The target is a PRD domain-containing protein from Streptobacillus, possibly just one domain of the full protein. The binder is an antibody Fv with a heavy chain (HC) and a light chain (LC), each numbered sequentially rather than by an antibody scheme.

Target sequence: MENLKMRVDILKQAGVIDENISSNVLKVIDMFKDKYNISLNEENGSMLVTHLTMMLKRMRDGESINPLESEELEELKTFTVYENAKDIYSKIEESINQKIDENEHGFMMTHLVTLLGGN

Starting Fv: VH: QVQLQQPGAELVKPGASVKLSCKASGYTFTSYALHWVKQRPGHGLEWIGEILPRYGLINYNEKIQKKATLTADKSSSTAFMQLSSLTSEDSAVYYCARPESPGGMAVWGAGTTVTVSS VL: DILLTQSPAILSVSPGERVSFSCRASQSVGDYLHWYQQRTNGSPRLLIKYASKLESGIPSRFSGSGSGTDFTLSINSVESEDIANYYCQQNSNGTLTFGSGTKLEIK

Computed backbone of the complex, before any changes:
């Protein structure tokens, strides 16, 4: 957990992200622990935290991306943890006090399903 | 035609391992999760776990996780379940099943009957 | 874990009668509840998905209703080919469980 928080702080100090993005990423890391008892670390959380950080930067800058293909999103829905990932997705929006852009939805869900899947 | 093909029977000794196969045809193997379900004689259905072949993600029923190991071979469109340290409690029919987009299991294999006998 | 309780364990009816199968969840599953038919020596067959949606190729005499914790599968005019075990299954909230089943017999 602290290593990921340190990486976020390094990105802020390097000017890659601002204080608002840094603060929101840290809130999400804490939310995983507080609400779901999931301690994000380098092994399970680096890809998710990196994606979240860059997503918030794109949203701040008004950048749009092509959404995940609908077939790929439908595939994710065939996995049992998809509903848990939907709940976490809502809690991320609550933690950052903003809606995630529709075009970001499928990619964020992919990262959440990946975090929750496996052993 | 969408099909999941399973061998009909396996006879194994206590303490051994068995690797069950489920060959998919008639659809894109990497576009769906694939599930395994156990049914002992005279009992209901018990979910063992699932694999998402595109991502290599696996989710086990907690009770079955240490007994079963799920894998998939994308090149042959075949899923596998290895059961280890077999006992008489493992004598059952084992089904593979594929969901139809979120929801129920729309496609089922015919099942493999595993008999654990000395 | 979400427990699915099916009752009764055995239903015995005459051909042409209407029959209803009950499935109760220990906590809400929304509409993530599905119904299967399994004939003797056969694989499970999906009948109803999402509590009430008839699967393609299933006769219209089958129907499903309910949401949350109480669900019903109905056959409006039972035929001899309907002799089977019937199972409910939920996949809500990252869990997947089957009910204990109800056996349908024809007198």
């Amino acid at each position: 957990m602290e290593n990921l928080k340190m990486r976020v702080d390094i990105l802020k100090q390097a000017g890659v992200i601002d204080e608002n993005i840094s603060s929101n990423v840290l809130k999400v890391i804490d939310m995983f622990k507080d609400k779901y008892n999931i301690s994000l670390n380098e092994e399970n959380g680096s890809m998710l935290v990196t994606h979240l950080t860059m997503m918030l930067k794109r949203m701040r800058d008004g950048e749009s991306i092509n959404p995940l293909e609908s077939e790929e999103l439908e595939e994710l829905k065939t996995f049992t943890v998809y509903e848990n990932a939907k709940d976490i997705y809502s809690k991320i929006e609550e933690s950052i006090n903003q809606k995630i852009d529709e075009n970001e939805h499928g990619f964020m869900m992919t990262h959440l399903v990946t975090l929750l899947g496996g052993n | 035609q969408v099909q999941l093909q399973q061998p009909g029977a396996e006879l194994v000794k206590p303490g051994a391992s068995v690797k069950l196969s489920c060959k998919a045809s008639g659809y894109t193997f990497t576009s769906y999760a694939l599930h395994w379900v156990k049914q002992r004689p005279g009992h209901g259905l018990e979910w063992i776990g699932e694999i998402l072949p595109r991502y290599g993600l696996i989710n086990y029923n907690e009770k079955i996780q240490k007994k079963a190991t799920l894998t998939a071979d994308k090149s042959s469109s075949t899923a596998f379940m290895q059961l280890s340290s077999l006992t008489s409690e493992d004598s059952a029919v084992y089904y593979c099943a594929r969901p139809e987009s979120p929801g129920g299991m729309a496609v089922w294999g015919a099942g493999t009957t595993v008999t654990v006998s000395s | 874990d979400i427990l699915l309780t099916q009752s009764p364990a055995i239903l015995s009816v005459s051909p042409g009668e209407r029959v209803s199968f009950s499935c109760r969840a220990s906590q809400s599953v929304g509409d993530y509840l599905h119904w299967y038919q399994q004939r003797t020596n056969g694989s499970p067959r999906l009948l109803i998905k999402y509590a009430s949606k008839l699967e393609s190729g299933i006769p219209s005499r089958f129907s499903g209703s309910g949401s949350g914790t109480d669900f019903t599968l109905s056959i409006n005019s039972v035929e001899s080919e309907d002799i089977a075990n019937y199972y409910c299954q939920q996949n809500s909230n990252g869990t997947l469980t089957f009910g204990s089943g109800t056996k349908l017999e024809i007198k």

The site centres on a short target loop, F79 and T80. It is flanked by an acidic helical stretch (E71 to T78) and by V81, E83 and N84, with another helical stretch (T110 to G117) alongside. Every structure here, and every gain, loss or tie, comes from computation rather than experiment.

In the starting model, HC A33, E50, L52 and L57 surround target F79. HC E50 hydrogen-bonds to target T80, and HC R54 forms a salt bridge with target E75. At the edge, LC Y32 and G94 reach target E83 and N84.

## Variant 1: four mutations in CDR-H2

HC E50Y+I51M+L57W+I58T is predicted to weaken binding. The complex can no longer be modelled reliably, so only the old contacts offer clues. HC E50 loses the carboxylate that suits target T80, and a bulky tryptophan replaces HC L57 against target F79, V113 and T114. Either could be disruptive, but the four mutations cannot be separated here. The starting design remains the current lead.

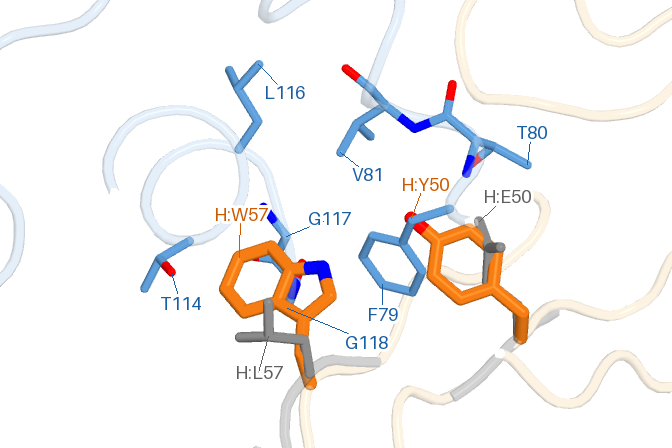
HC E50Y and L57W laid onto the starting pose near target F79, T80 and T114, with old side chains gray, new ones orange and target residues blue. In every panel, a dashed line is a polar contact in that particular model; some don't hold up in repeat predictions, and the text doesn't count them.

## Variant 2: CDR-H1 and CDR-L3

HC Y32H with LC N91D+G94S+L96R is inferior by the score, and again has no dependable binding geometry. Of the original residues, only LC G94 makes a clear contact, a backbone hydrogen bond to target N84. The others just graze the target. New charges near target E83 (LC D91) and T80 (LC R96) may be unwelcome, but no single mutation can be blamed, and none is kept.

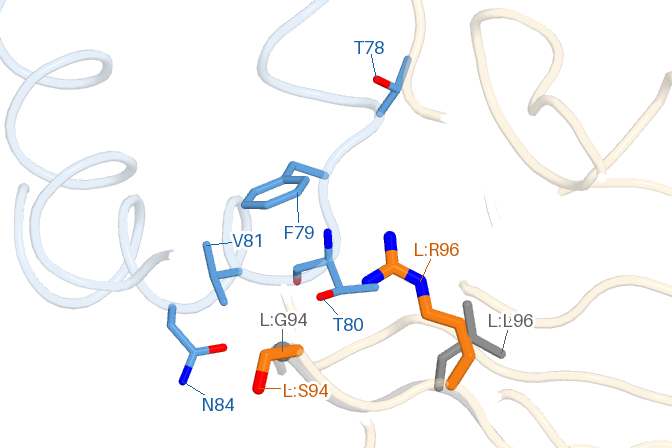
LC G94S and L96R laid onto the starting pose, with target T80, V81 and N84.

## Variant 3: HC 58

HC I58T on its own is predicted to strengthen binding and becomes the current lead. Isoleucine and threonine make the same backbone-to-backbone hydrogen bond with target G118, while HC Y55 slips away from target L76. These contacts do not explain the gain, though a polar side chain may suit a position that binds through its main chain. The mutation also appeared in variant 1, so a losing combination can hide a useful change.

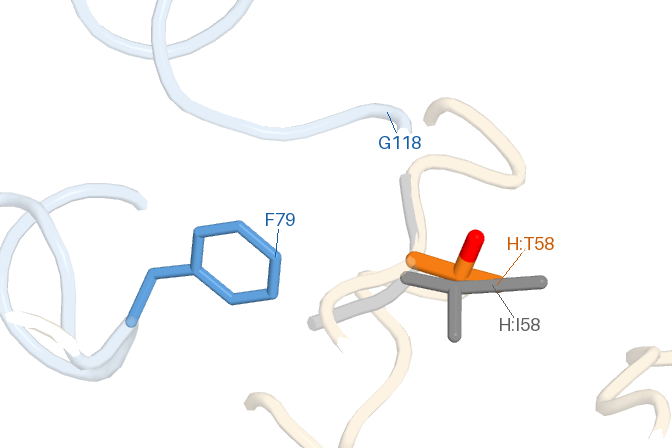
HC I58T beside target F79 and G118.

## Variant 4: HC 55

The HC Y55R variant is expected to be a stronger binder and takes over as the current lead. The tyrosine only brushes target E72, E75, L76 and T110, whereas arginine forms a salt bridge with E72. Neighbouring HC R54 gives up its own bridge to that glutamate, so the pairing changes hands. Still, a long cationic side chain plausibly suits this acidic helix better than a loosely placed ring.

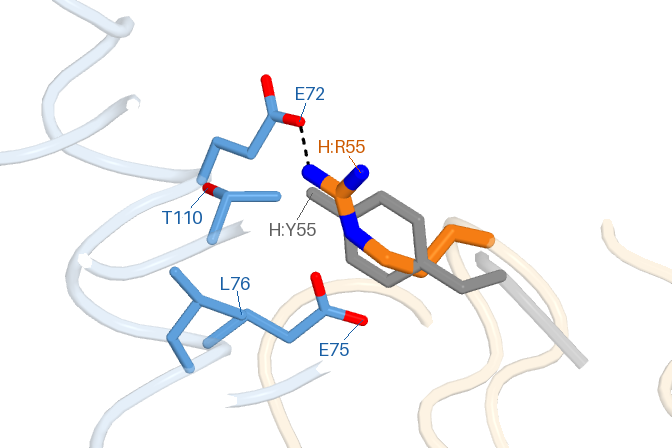
HC Y55R with target E72, E75, L76 and T110.

## Variant 5: HC 59

HC N59I ranks worse and is dropped. Isoleucine keeps the asparagine's contact with target F79 and adds V81 and G117, while HC R55 reaches target T110. However, HC L57 loses target V113, and HC Y60 loses a backbone hydrogen bond to target N119. The branched side chain may make its new contacts at its neighbours' expense.

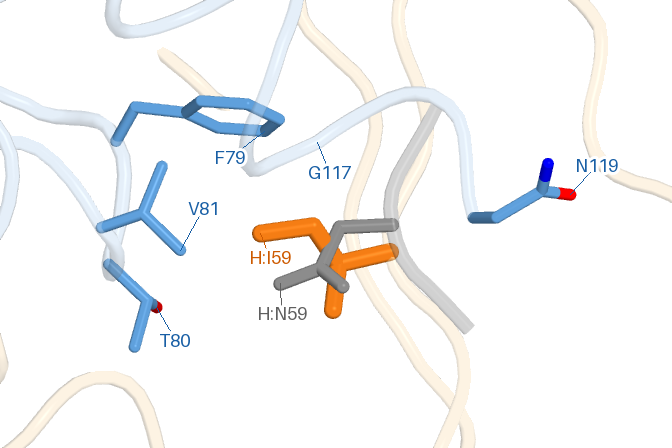
HC N59I among target F79, T80, V81, G117 and N119.

## Variant 6: LC 93

LC N93D leaves predicted binding essentially unchanged, and the current lead stands. Amide and carboxylate alike only skim target N84, so the new charge seems to have little to act on. HC P102 loses contact with target K77 at no evident cost.

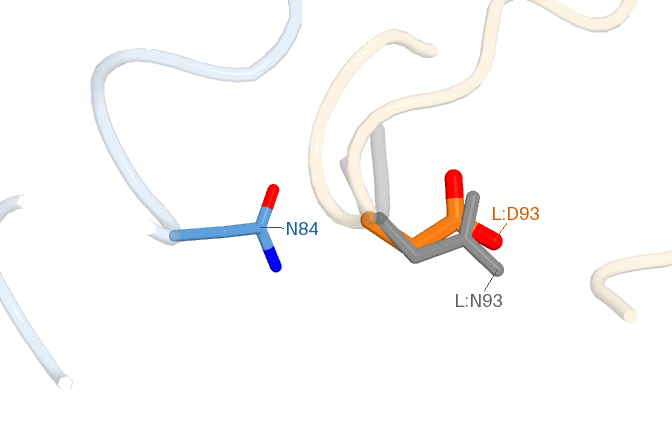
LC N93D next to target N84.

## Variant 7: HC 50

HC E50F is predicted to weaken binding severely, and no trustworthy complex emerges. The glutamate lies against target F79 and T80 and hydrogen-bonds to both the backbone and the side chain of T80. Phenylalanine can make neither bond and needs more room. Together with the tyrosine in variant 1, this suggests that the position needs a hydrogen-bond acceptor of the right size, despite the aromatic target residue next door. The glutamate stays.

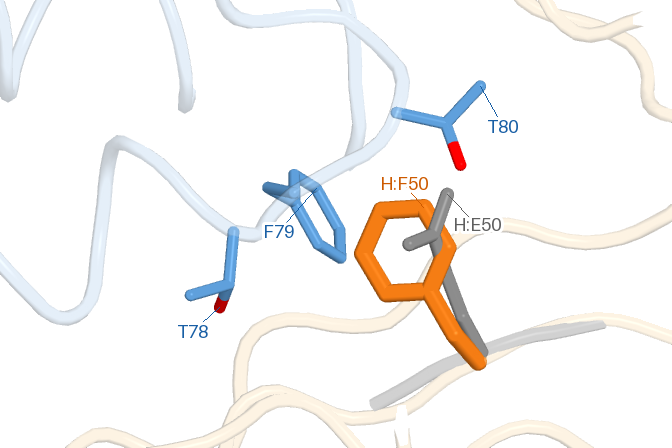
HC E50F laid onto the current lead's pose, with target T78, F79 and T80.

## Variant 8: HC 52

HC L52R ranks far worse and is discarded. Leucine nestles against target E75 and F79, whereas the arginine variant has no reliable placement. The nearby glutamate might seem to invite a positive charge, but a long, charged side chain probably cannot reproduce the leucine's close fit against the ring.

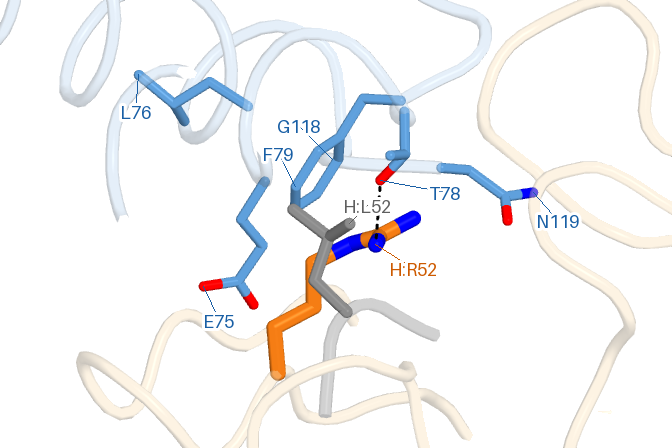
HC L52R with target E75, L76, T78 and F79.

## Variant 9: HC 57

With HC L57E, the Fv is expected to be a weaker binder, so leucine is retained. Glutamate still touches target F79 and T114 and adds a hydrogen bond to T114, but it gives up V113. Elsewhere, HC R55 gains target T110, while HC R54 and P102 lose packing against target E75 and K77, respectively. The hydrogen bond probably does not repay the cost of putting a charge on a largely nonpolar patch.

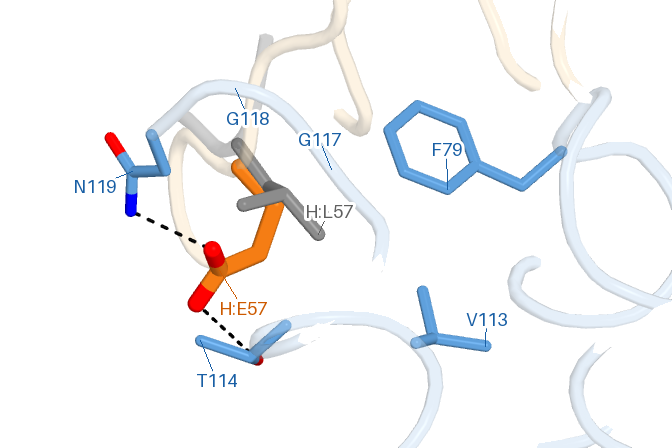
HC L57E facing target F79, V113 and T114.

## Variant 10: LC 94

LC G94N ranks about level with the current lead and is not adopted. Glycine sits loosely near target T80, V81 and N84, while asparagine rests against V81 and hydrogen-bonds to N84. These additions bring no predicted benefit, perhaps because a hydrogen bond at the rim largely replaces one to water.

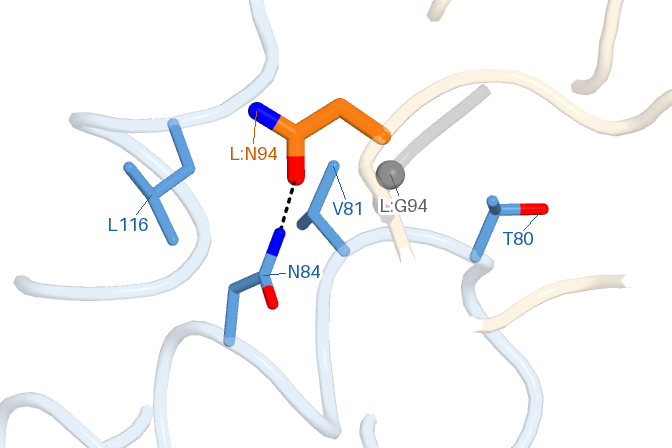
LC G94N near target T80, V81 and N84.

## Variant 11: HC 52

HC L52K is far inferior by the score and is also set aside. As with arginine, no credible complex replaces the one in which leucine contacts target E75 and F79. Lysine is slimmer but still long and charged, which supports the idea that this spot needs a snug nonpolar fit more than a partner for E75.

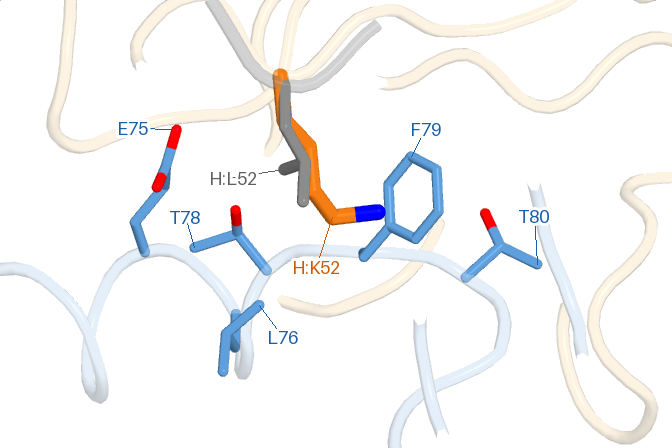
HC L52K laid onto the current lead's pose, with target E75, L76 and F79.

## Variant 12: HC 57

HC L57I is predicted to strengthen binding greatly and becomes the current lead. Isoleucine keeps target F79 and V113 but loses T114 in this model. Around it, HC L52 gains target L76 and HC R55 gains target T110. Packing of HC A33 against target F79 and of HC R54 against target E75 fades, as does the HC Y60 hydrogen bond to target N119.

This exchange does not obviously account for so large a gain. Unlike glutamate, isoleucine preserves the patch's nonpolar character, and moving the branch closer to the backbone may let the whole loop seat better.

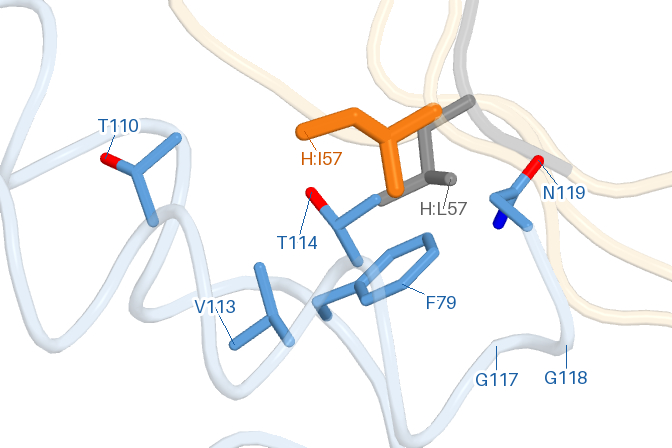
HC L57I with target F79, T110, V113 and T114.

## Variant 13: CDR-H3, CDR-L1 and CDR-L3

HC M105L with LC Y32K+N91A+S92A is superior by the score, and all four mutations pass into the current lead. HC 105 and LC 91 have no persistent target contact before or after. LC K32, like the tyrosine, only grazes target E83, and LC A92 now lightly touches target N84. Meanwhile, LC L96 settles against target T80, and LC G94 loses its backbone hydrogen bond to N84.

The lysine may complement the acidic surface, or the other changes may adjust the loops indirectly, but none can be credited individually.

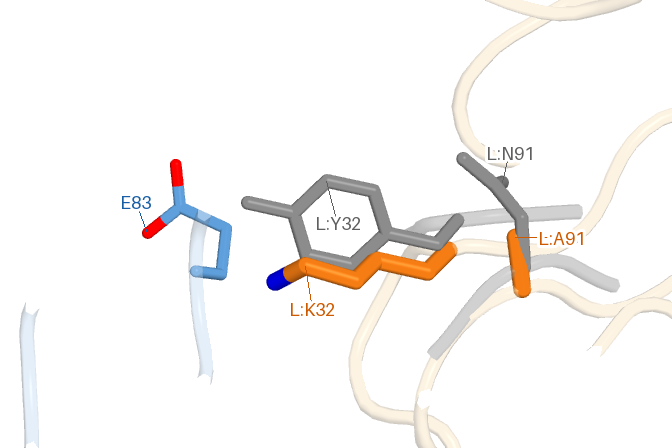
LC Y32K and N91A with target E83.

## Variant 14: HC 52

The HC L52F variant is expected to be a much weaker binder and is not kept. Phenylalanine touches the same target residues as leucine: E75, L76 and F79. HC Y32, HC R54 and LC K32 even gain packing against target T78, E75 and E83, respectively. But HC A33 loses packing against target T78, HC R54 loses its backbone hydrogen bond to target E75, and HC I57 loses target V113.

The ring probably pushes its neighbours out of place. Taken with arginine and lysine, this suggests that size and shape matter here, and that being nonpolar is not enough.

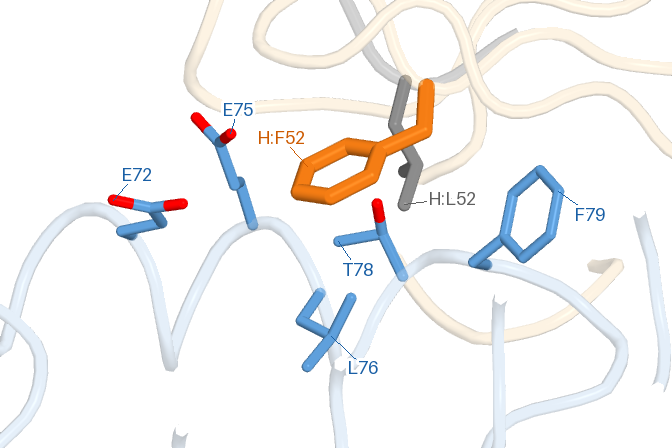
HC L52F with target E75, L76, T78 and F79.

## What the target wants

The best design is variant 13, carrying HC Y55R+L57I+I58T+M105L and LC Y32K+N91A+S92A. It ranks far better than the start, and its interface is predicted with confidence. In the final model, the contacts of HC I57 with target T114 and of HC A33 with target F79 are present again, so small contact shifts deserve caution.

Final Fv: VH: QVQLQQPGAELVKPGASVKLSCKASGYTFTSYALHWVKQRPGHGLEWIGEILPRRGITNYNEKIQKKATLTADKSSSTAFMQLSSLTSEDSAVYYCARPESPGGLAVWGAGTTVTVSS VL: DILLTQSPAILSVSPGERVSFSCRASQSVGDKLHWYQQRTNGSPRLLIKYASKLESGIPSRFSGSGSGTDFTLSINSVESEDIANYYCQQAANGTLTFGSGTKLEIK

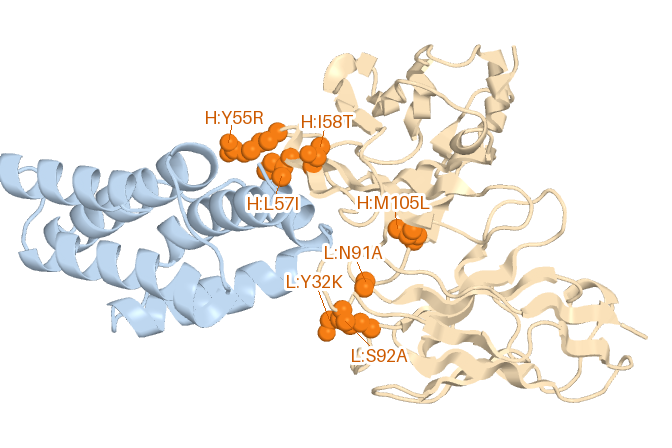
The final complex, with the target pale blue, the binder pale orange and side chains that differ from the start as orange spheres.

The predictions favor an interface carried by CDR-H2 around target F79 and T80. They favor compact aliphatic side chains against F79: leucine at HC 52, and isoleucine at HC 57, which also covers target V113 and T114. Glutamate at HC 50 supplies the hydrogen bonds to target T80, supported by the HC A33 backbone at target T78 and by LC L96 against T80. Arginines at HC 54 and 55 pair with target E75 and E72, while threonine at HC 58 and asparagine at HC 59 are preferred to isoleucine.

The predictions argue against aromatic rings at HC 50 and 52, positive charge at HC 52 and negative charge at HC 57. The single changes at LC 93 and 94 make little difference. Extra contacts alone are a poor guide, and the models favor preserving the close fit around target F79 while placing positive charge toward the acidic helix.